Designing a minibinder against an archaeal ArsR-type helix-turn-helix protein

The target was an HTH ArsR-type domain-containing protein from Archaea, and the sequence used may represent just one domain of it. The site spanned helices, loops and a short stretch of strand, with several basic side chains alongside polar groups and a tyrosine ring.

Target sequence: MKLEDVLSSRLRIRIIKVLIQVGELNVSEIARRINANYKSTSMHLKILEDEGVLQHKTYGRIRLYRLNQSSPRARAVQNLVEIWEHANKGERQDYSGMSGVNF

Starting binder, 92 residues: SREALYRLAYELAGRLSPEVAETFRALVENPKDEALLDAFAAALSRAFGDKASDEEMVADIGGFFLYRVLHAESPEDVREAFEDMVRLIENP

Co-folded model of the target and the binder:
Amino acid sequence: MKLEDVLSSRLRIRIIKVLIQVGELNVSEIARRINANYKSTSMHLKILEDEGVLQHKTYGRIRLYRLNQSSPRARAVQNLVEIWEHANKGERQDYSGMSGVNF
Amino acid sequence: SREALYRLAYELAGRLSPEVAETFRALVENPKDEALLDAFAAALSRAFGDKASDEEMVADIGGFFLYRVLHAESPEDVREAFEDMVRLIENP
Repeated sequence: MKLEDVLSSRLRIRIIKVLIQVGELNVSEIARRINANYKSTSMHLKILEDEGVLQHKTYGRIRLYRLNQSSPRARAVQNLVEIWEHANKGERQDYSGMSGVNF
Repeated sequence: SREALYRLAYELAGRLSPEVAETFRALVENPKDEALLDAFAAALSRAFGDKASDEEMVADIGGFFLYRVLHAESPEDVREAFEDMVRLIENP
């Protein structure tokens, strides 16, 4: 799968970000957090798992998804997101003057 | 109160069917029992019909509803959890 196929969907990026933040979630909770329906969420989770970015385990009939830490692709995507979020944090710290302006 | 929040959840579940309410009540009393989750999911499937034919999906959605009810802090939390469950099952 091409990199753009992983990164071309806002929903797949949201799924990755949510799982980086929380660790492990069932399909329904992922769907709620990304504001999507179950089928769409499940489809995107399957795509990400087939590419080796995510993995799941079962607890009874519930699937629990997480990043696939044994995958170089998953580690690369996690690093990208973490670096990007750090840059946003640095940019927001530059906005500390906005709080000081007291809009 | 916790009892009032559970009573609200049972009332909402009962609007779907008496079986959904009965199975959910049993599940709230034993939340880690997988057989009770399966019974609740089966009741949901019967209540929603062909929209709920994916048993794995219904069990996952029902399990999340249980989680939200157990952690609810207000009647609004319970109502929102119920509405989200119905929406997910009806618009899979």

All structures and binding outcomes described here were computed, and none was measured at the bench.

In the starting model, the binder made most of its contacts through helix 4. Its Glu55 and Glu56 formed salt bridges with target Arg61 and Arg63, respectively, and its Asp60 hydrogen-bonded to target Asn26 and Ser28. Binder Met57 and Ile61 rested against target Tyr38, while binder Phe64 covered target Ser28, Glu29 and Arg32. Each trial was built on the best design so far, called the current lead, and judged against it.

1. With F64Y in helix 4, the modelled interface deteriorated. The binder's phenylalanine had lain across target Ser28, Glu29 and Arg32, whereas the tyrosine met target Asn26, Glu29, Ile62 and Leu64 in a shifted pose. The binder gained contacts around target Tyr59 and Arg61, but lost its Glu55 salt bridge, its Ile61 packing and its backbone hydrogen bond to target Lys39. The added hydroxyl may have been hard to accommodate in the original arrangement.

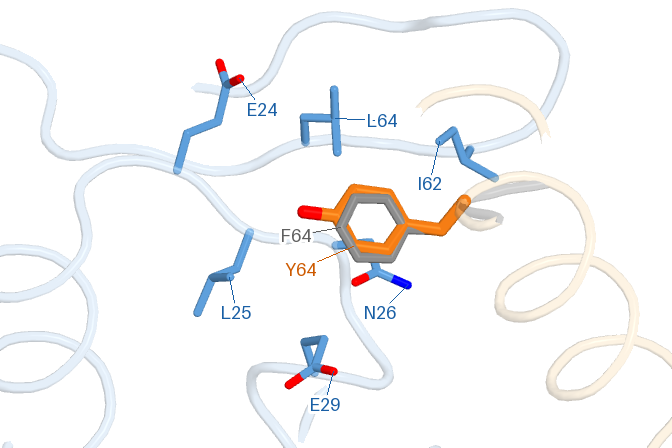
F64Y near target Asn26, Glu29, Ile62 and Leu64, with the old side chain in gray, the new one in orange and target residues in blue. Throughout, dashed lines are the polar contacts of just the one model drawn; some don't hold up in repeat predictions, and the text doesn't count them.

2. Pairing E34D in helix 3 with E56F in helix 4 made the modelled interface deteriorate. The shorter binder Asp34 lost a glancing contact with target Tyr59 and Gly60. Binder Phe56 gave up the salt bridge to target Arg63 and only grazed target Tyr38 and Arg61. Losing the charge pair seemed the likelier cost, although neither substitution was tested alone.

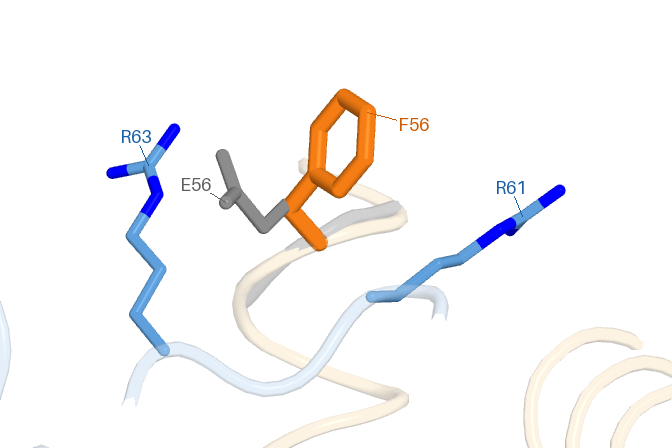
E56F with target Arg61 and Arg63.

3. E56Y and M57Y went into helix 4 together, and the modelled interface deteriorated sharply. The binder could no longer be placed reliably on the target. Bulky rings had replaced both the acid paired with target Arg63 and the flexible methionine against target Tyr38, so either change, or both, could have been responsible.

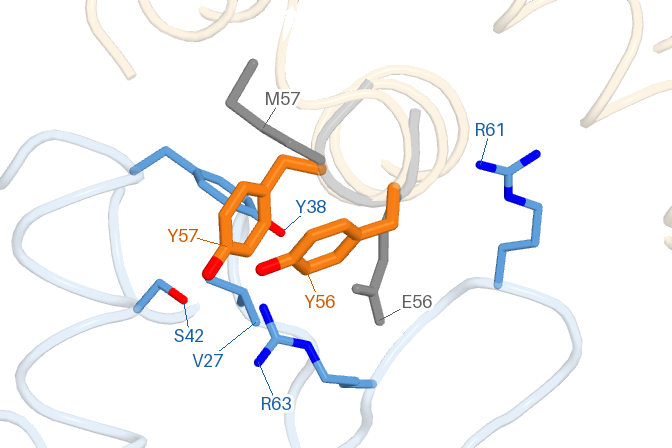
E56Y and M57Y overlaid on the earlier pose, with target Tyr38, Arg61 and Arg63.

4. The modelled interface improved with E56D in helix 4. The binder's glutamate had paired with target Arg63, and the aspartate paired with target Arg61 instead. The negative charge was retained on a side chain one methylene shorter, which may have suited the reach to Arg61 in this background. This variant became the current lead.

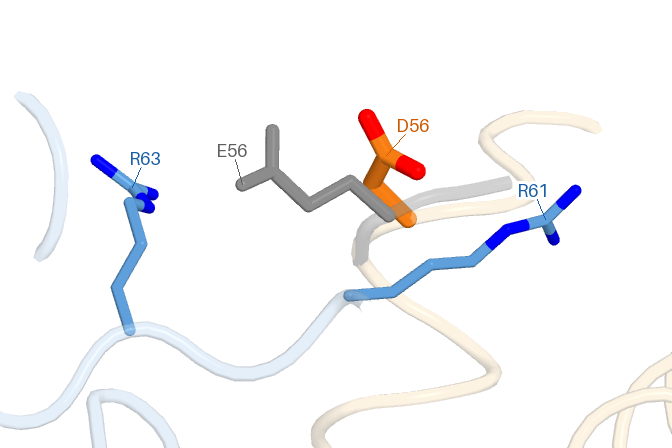
E56D beside target Arg61 and Arg63.

5. K32E, in a binder loop, caused the modelled interface to deteriorate. Lysine and glutamate alike only brushed target Tyr59, so the contacts did not explain the result. Extra negative charge was evidently no guarantee of a better prediction, even against an arginine-rich site.

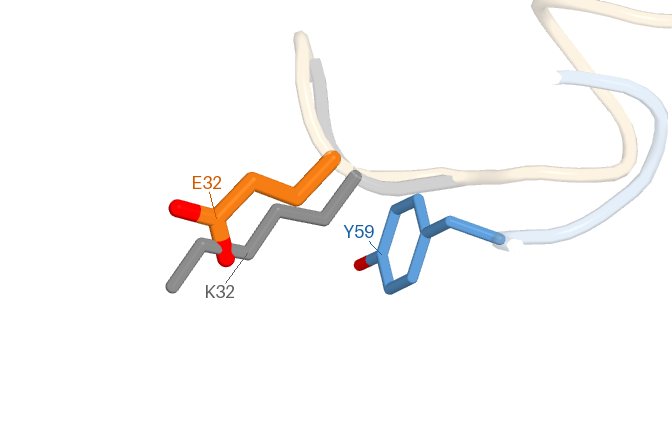
K32E next to target Tyr59.

6. After R68D in helix 4, the modelled interface deteriorated markedly. Binder Arg68 had sat close to target Arg32, an apparent repulsion, but the new aspartate hydrogen-bonded to target Asn26 instead of pairing with that arginine. Binder Asp84 did gain a salt bridge to target Arg32. However, binder Asp60 lost a hydrogen bond to target Ser28 and its packing against target Asn26, and binder Phe64 left target Arg32. Disturbing these central contacts probably outweighed any electrostatic relief.

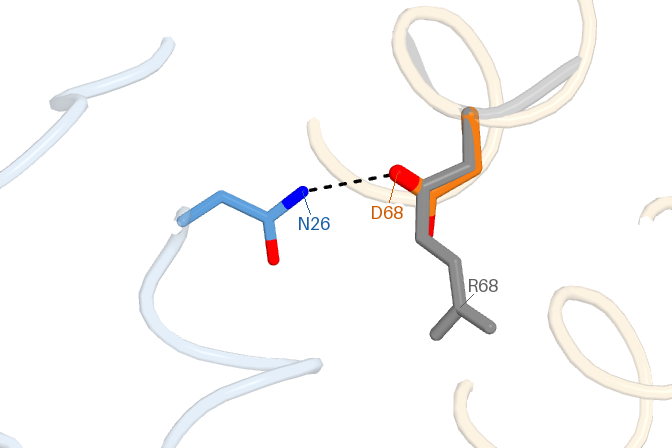
R68D and target Asn26, with the old binder overlaid on the new pose.

7. This trial combined E55Q and M57L in helix 4 with P92W at the C-terminus, and the modelled interface deteriorated severely. No dependable pose emerged. The substitutions neutralized an acid paired with target Arg61, put a branched side chain where methionine had met target Tyr38, and enlarged the residue whose backbone bonded to target Lys39. Their separate effects could not be untangled.

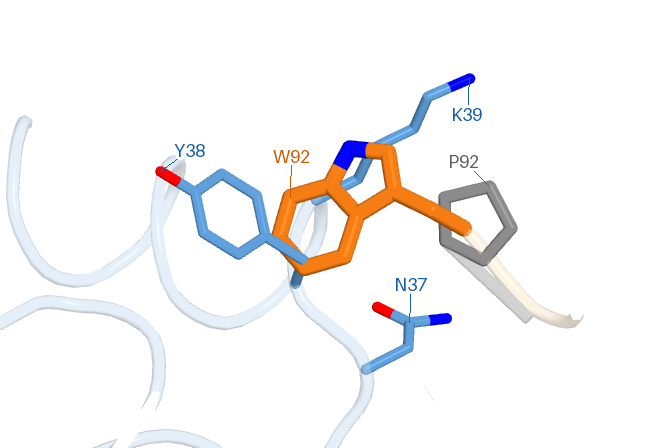
P92W overlaid on the earlier pose, with target Asn37, Tyr38 and Lys39.

8. The modelled interface deteriorated when L37Y was introduced into helix 3. The binder's leucine had made light contact with target Ile62, while the tyrosine leaned on target Arg61. Binder Glu55 lost its salt bridge to that arginine, and binder Phe64 lost contact with target Arg32. The larger ring seemed to gain its contact at the expense of more useful ones.

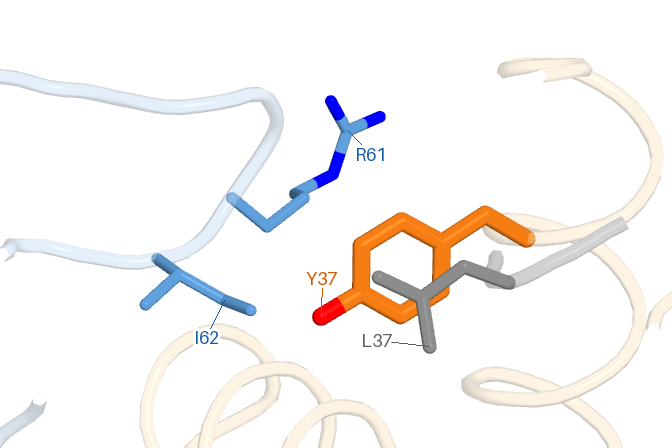
L37Y with target Arg61 and Ile62.

9. With I61L and R68H, both in helix 4, the modelled interface deteriorated greatly. In the current lead, binder Ile61 touched target Tyr38 and made a backbone hydrogen bond to target Ser28; leucine merely rested against Ser28. Binder His68 hydrogen-bonded to target Glu29, and new contacts formed around target Tyr59. Meanwhile, binder Asp38 lost its salt bridge to target Arg61, and binder Asp84 came away from target Arg32. The rearrangement could not be assigned to either substitution alone.

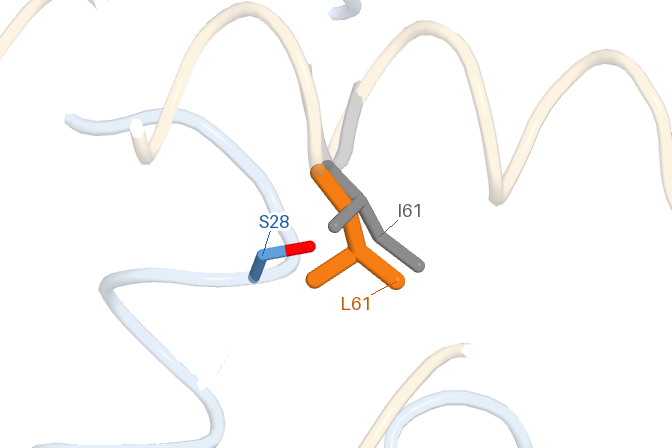
I61L and target Ser28, with the old binder overlaid on the new pose.

10. D60Q, in helix 4, made the modelled interface deteriorate. Binder Asp60 had hydrogen-bonded to target Asn26 and to both the side chain and backbone of target Ser28. Glutamine stayed against target Tyr38 but bonded to the backbone of target Arg61 and Arg63 instead. Binder Asp56 gained a salt bridge to target Arg63, while binder Glu55 lost its own to target Arg61. A longer, neutral amide apparently could not reproduce the short carboxylate's network.

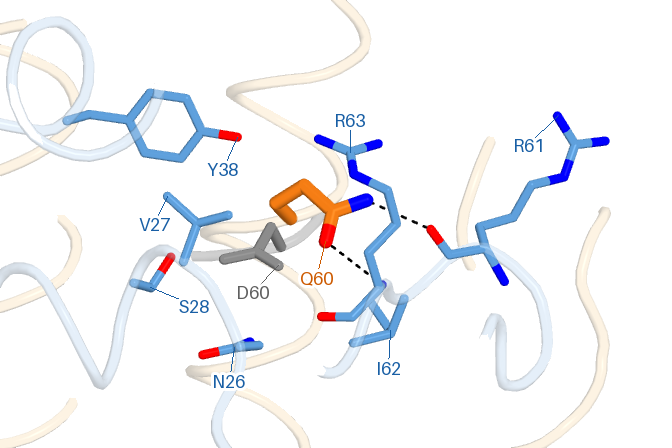
D60Q among target Asn26, Ser28, Tyr38, Arg61 and Arg63.

11. When M57L and D60W in helix 4 were joined by N91S in helix 5, the modelled interface deteriorated drastically. The prediction gave no trustworthy placement of the binder. Tryptophan was a plausible culprit, being far larger than aspartate and unable to copy its bonds to target Asn26 and Ser28. Still, the methionine against target Tyr38 changed too, as did an asparagine that skimmed target Asn37 and Tyr38.

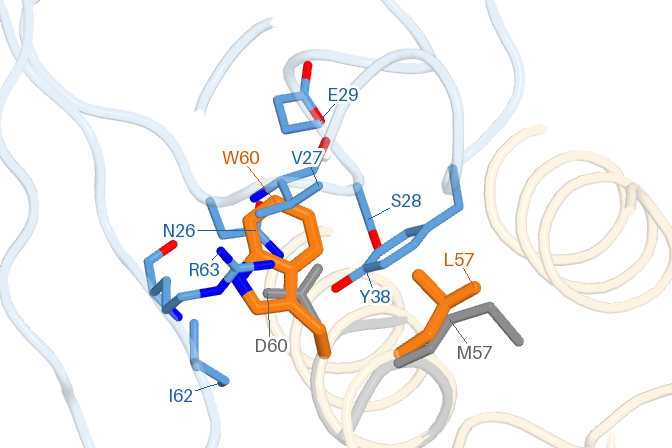
D60W and M57L overlaid on the earlier pose, with target Asn26, Ser28 and Tyr38.

12. M57N was made alone in helix 4, and the modelled interface deteriorated sharply. Binder Met57 had packed against target Tyr38, and with asparagine there the binding pose became uncertain. Methionine's long, pliable, sulfur-containing side chain fits well against aromatic rings, and a short polar amide probably could not supply that contact.

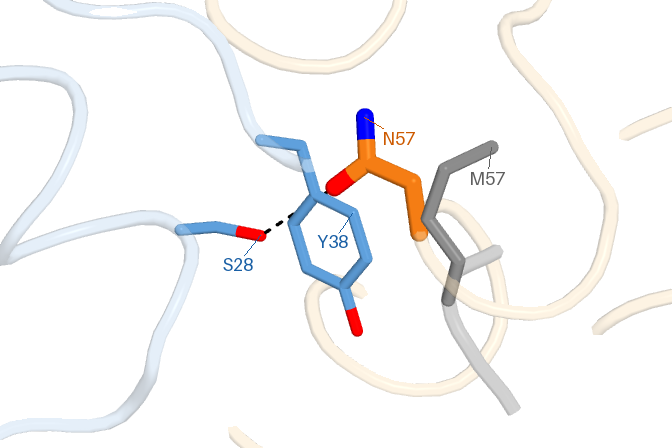
M57N with target Ser28 and Tyr38.

13. This trial combined A59V and G63S in helix 4 with P92Q at the C-terminus, and the modelled interface improved. Binder Val59 kept alanine's contact with target Arg61 while offering more nonpolar surface. Binder Ser63 settled against target Ile62, which glycine had scarcely reached. Binder Gln92 preserved the backbone hydrogen bond with target Lys39 and added a side-chain bond to it. Any of these could have helped, and all three were carried forward in the current lead.

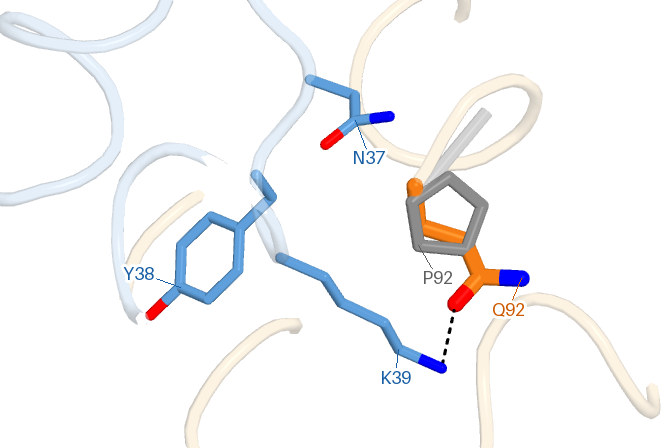
P92Q beside target Asn37, Tyr38 and Lys39.

14. With E55Q and D60I in helix 4 and Q92W at the C-terminus, the modelled interface deteriorated severely. The binder had no well-defined position on the target. Its Glu55 had been only marginally in touch with target Arg61 in the current lead. Isoleucine, however, had no side-chain groups to bond with target Asn26 and Ser28, and tryptophan replaced the glutamine bonded to target Lys39. Those losses may have mattered more, but the trial did not separate them.

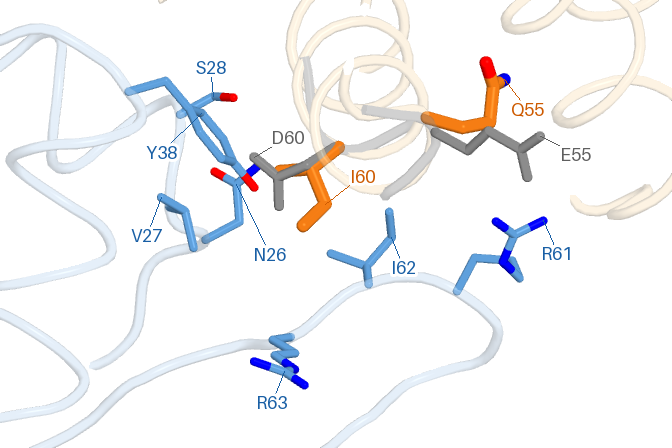
D60I and E55Q overlaid on the earlier pose, with target Asn26, Ser28, Tyr38 and Arg61.

15. D56E and S63I went into helix 4 together, and the modelled interface improved. Binder residue 56 switched its salt bridge from target Arg61 back to Arg63. Binder Ile63 contacted both target Arg61 and Ile62, where serine had met only Ile62. In helix 3, binder Glu34 gained packing against target Gly60 and Arg61, and binder Leu37 against Arg61. Since aspartate had earlier beaten glutamate, the larger hydrophobic residue may have driven the gain, or the preferred acid may have depended on its neighbors. Both substitutions entered the current lead.

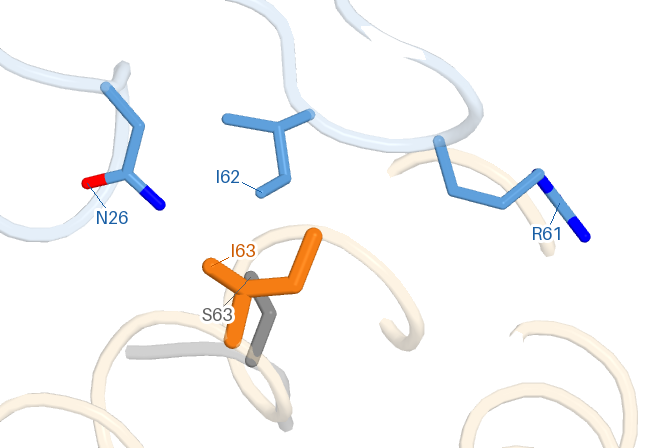
S63I with target Asn26, Arg61 and Ile62.

16. N91D, in helix 5, left the modelled interface essentially unchanged. Both asparagine and aspartate made only faint contact with target Asn37, consistent with a peripheral position. The current lead kept its Asn91.

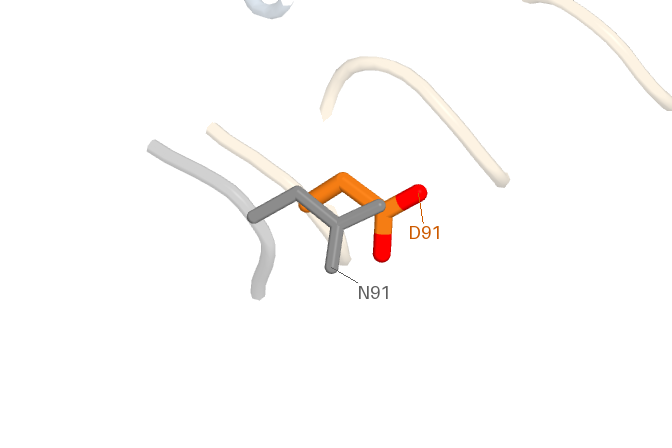
N91D, with no target residue near enough to be drawn.

17. With D60Q, F64V and R68Q, all in helix 4, the modelled interface deteriorated greatly. No reliable complex was predicted. D60Q had already been unfavorable alone, and here the binder also lost the ring covering target Ser28, Glu29 and Arg32. Removing the positive charge near target Arg32 did not rescue the combination.

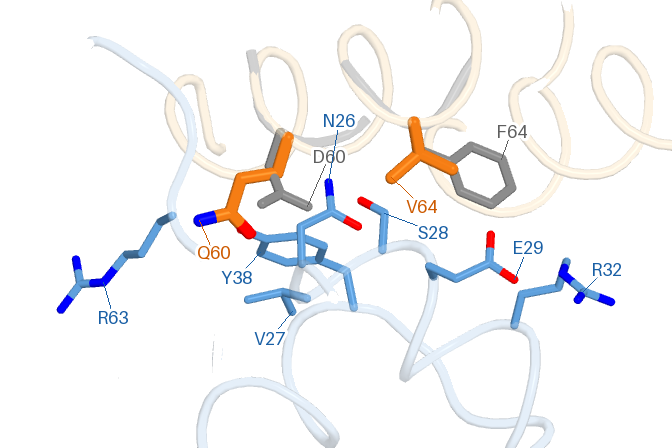
D60Q and F64V overlaid on the earlier pose, with target Asn26, Ser28, Glu29 and Arg32.

The best design overall came from trial 15, and its confidently modelled interface was greatly improved over the start. It carried A59V, G63S followed by S63I, and P92Q, with binder position 56 back at its original glutamate.

Final binder sequence: SREALYRLAYELAGRLSPEVAETFRALVENPKDEALLDAFAAALSRAFGDKASDEEMVVDIGIFFLYRVLHAESPEDVREAFEDMVRLIENQ

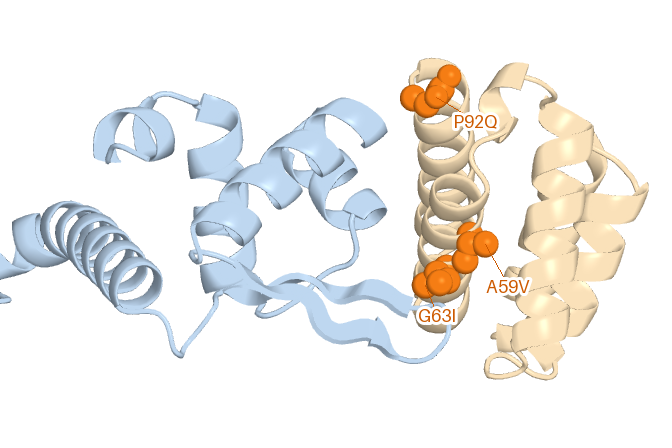
The final complex, with the target in pale blue, the binder in pale orange and side chains that differ from the start as orange spheres.

The predictions favored a binder centered on helix 4, with a short acid, Asp60, hydrogen-bonding to target Asn26 and Ser28. Around it they favored nonpolar side chains: binder Met57 and Ile61 against target Tyr38, and binder Phe64 across target Ser28, Glu29 and Arg32. Single substitutions supported the choices at positions 57, 60 and 64, while the evidence for 61 came from a pair.

Along target Arg61, Ile62 and Arg63, the preferred models combined acids at binder positions 38, 55 and 56 with branched hydrophobic residues at 59 and 63. They also had a terminal glutamine bonded to target Lys39, although the substitutions at 59, 63 and 92 were only tested in groups. The predictions argued against a longer or nonpolar residue at binder position 60, a short polar one at 57, and tyrosine at 37 or 64. Every combination with an aromatic residue at 56 or 92 also fared worse. So did every variant that replaced binder Arg68, despite its like-charged neighbor on the target, so the predictions favored preserving the surrounding contacts over removing that apparent repulsion.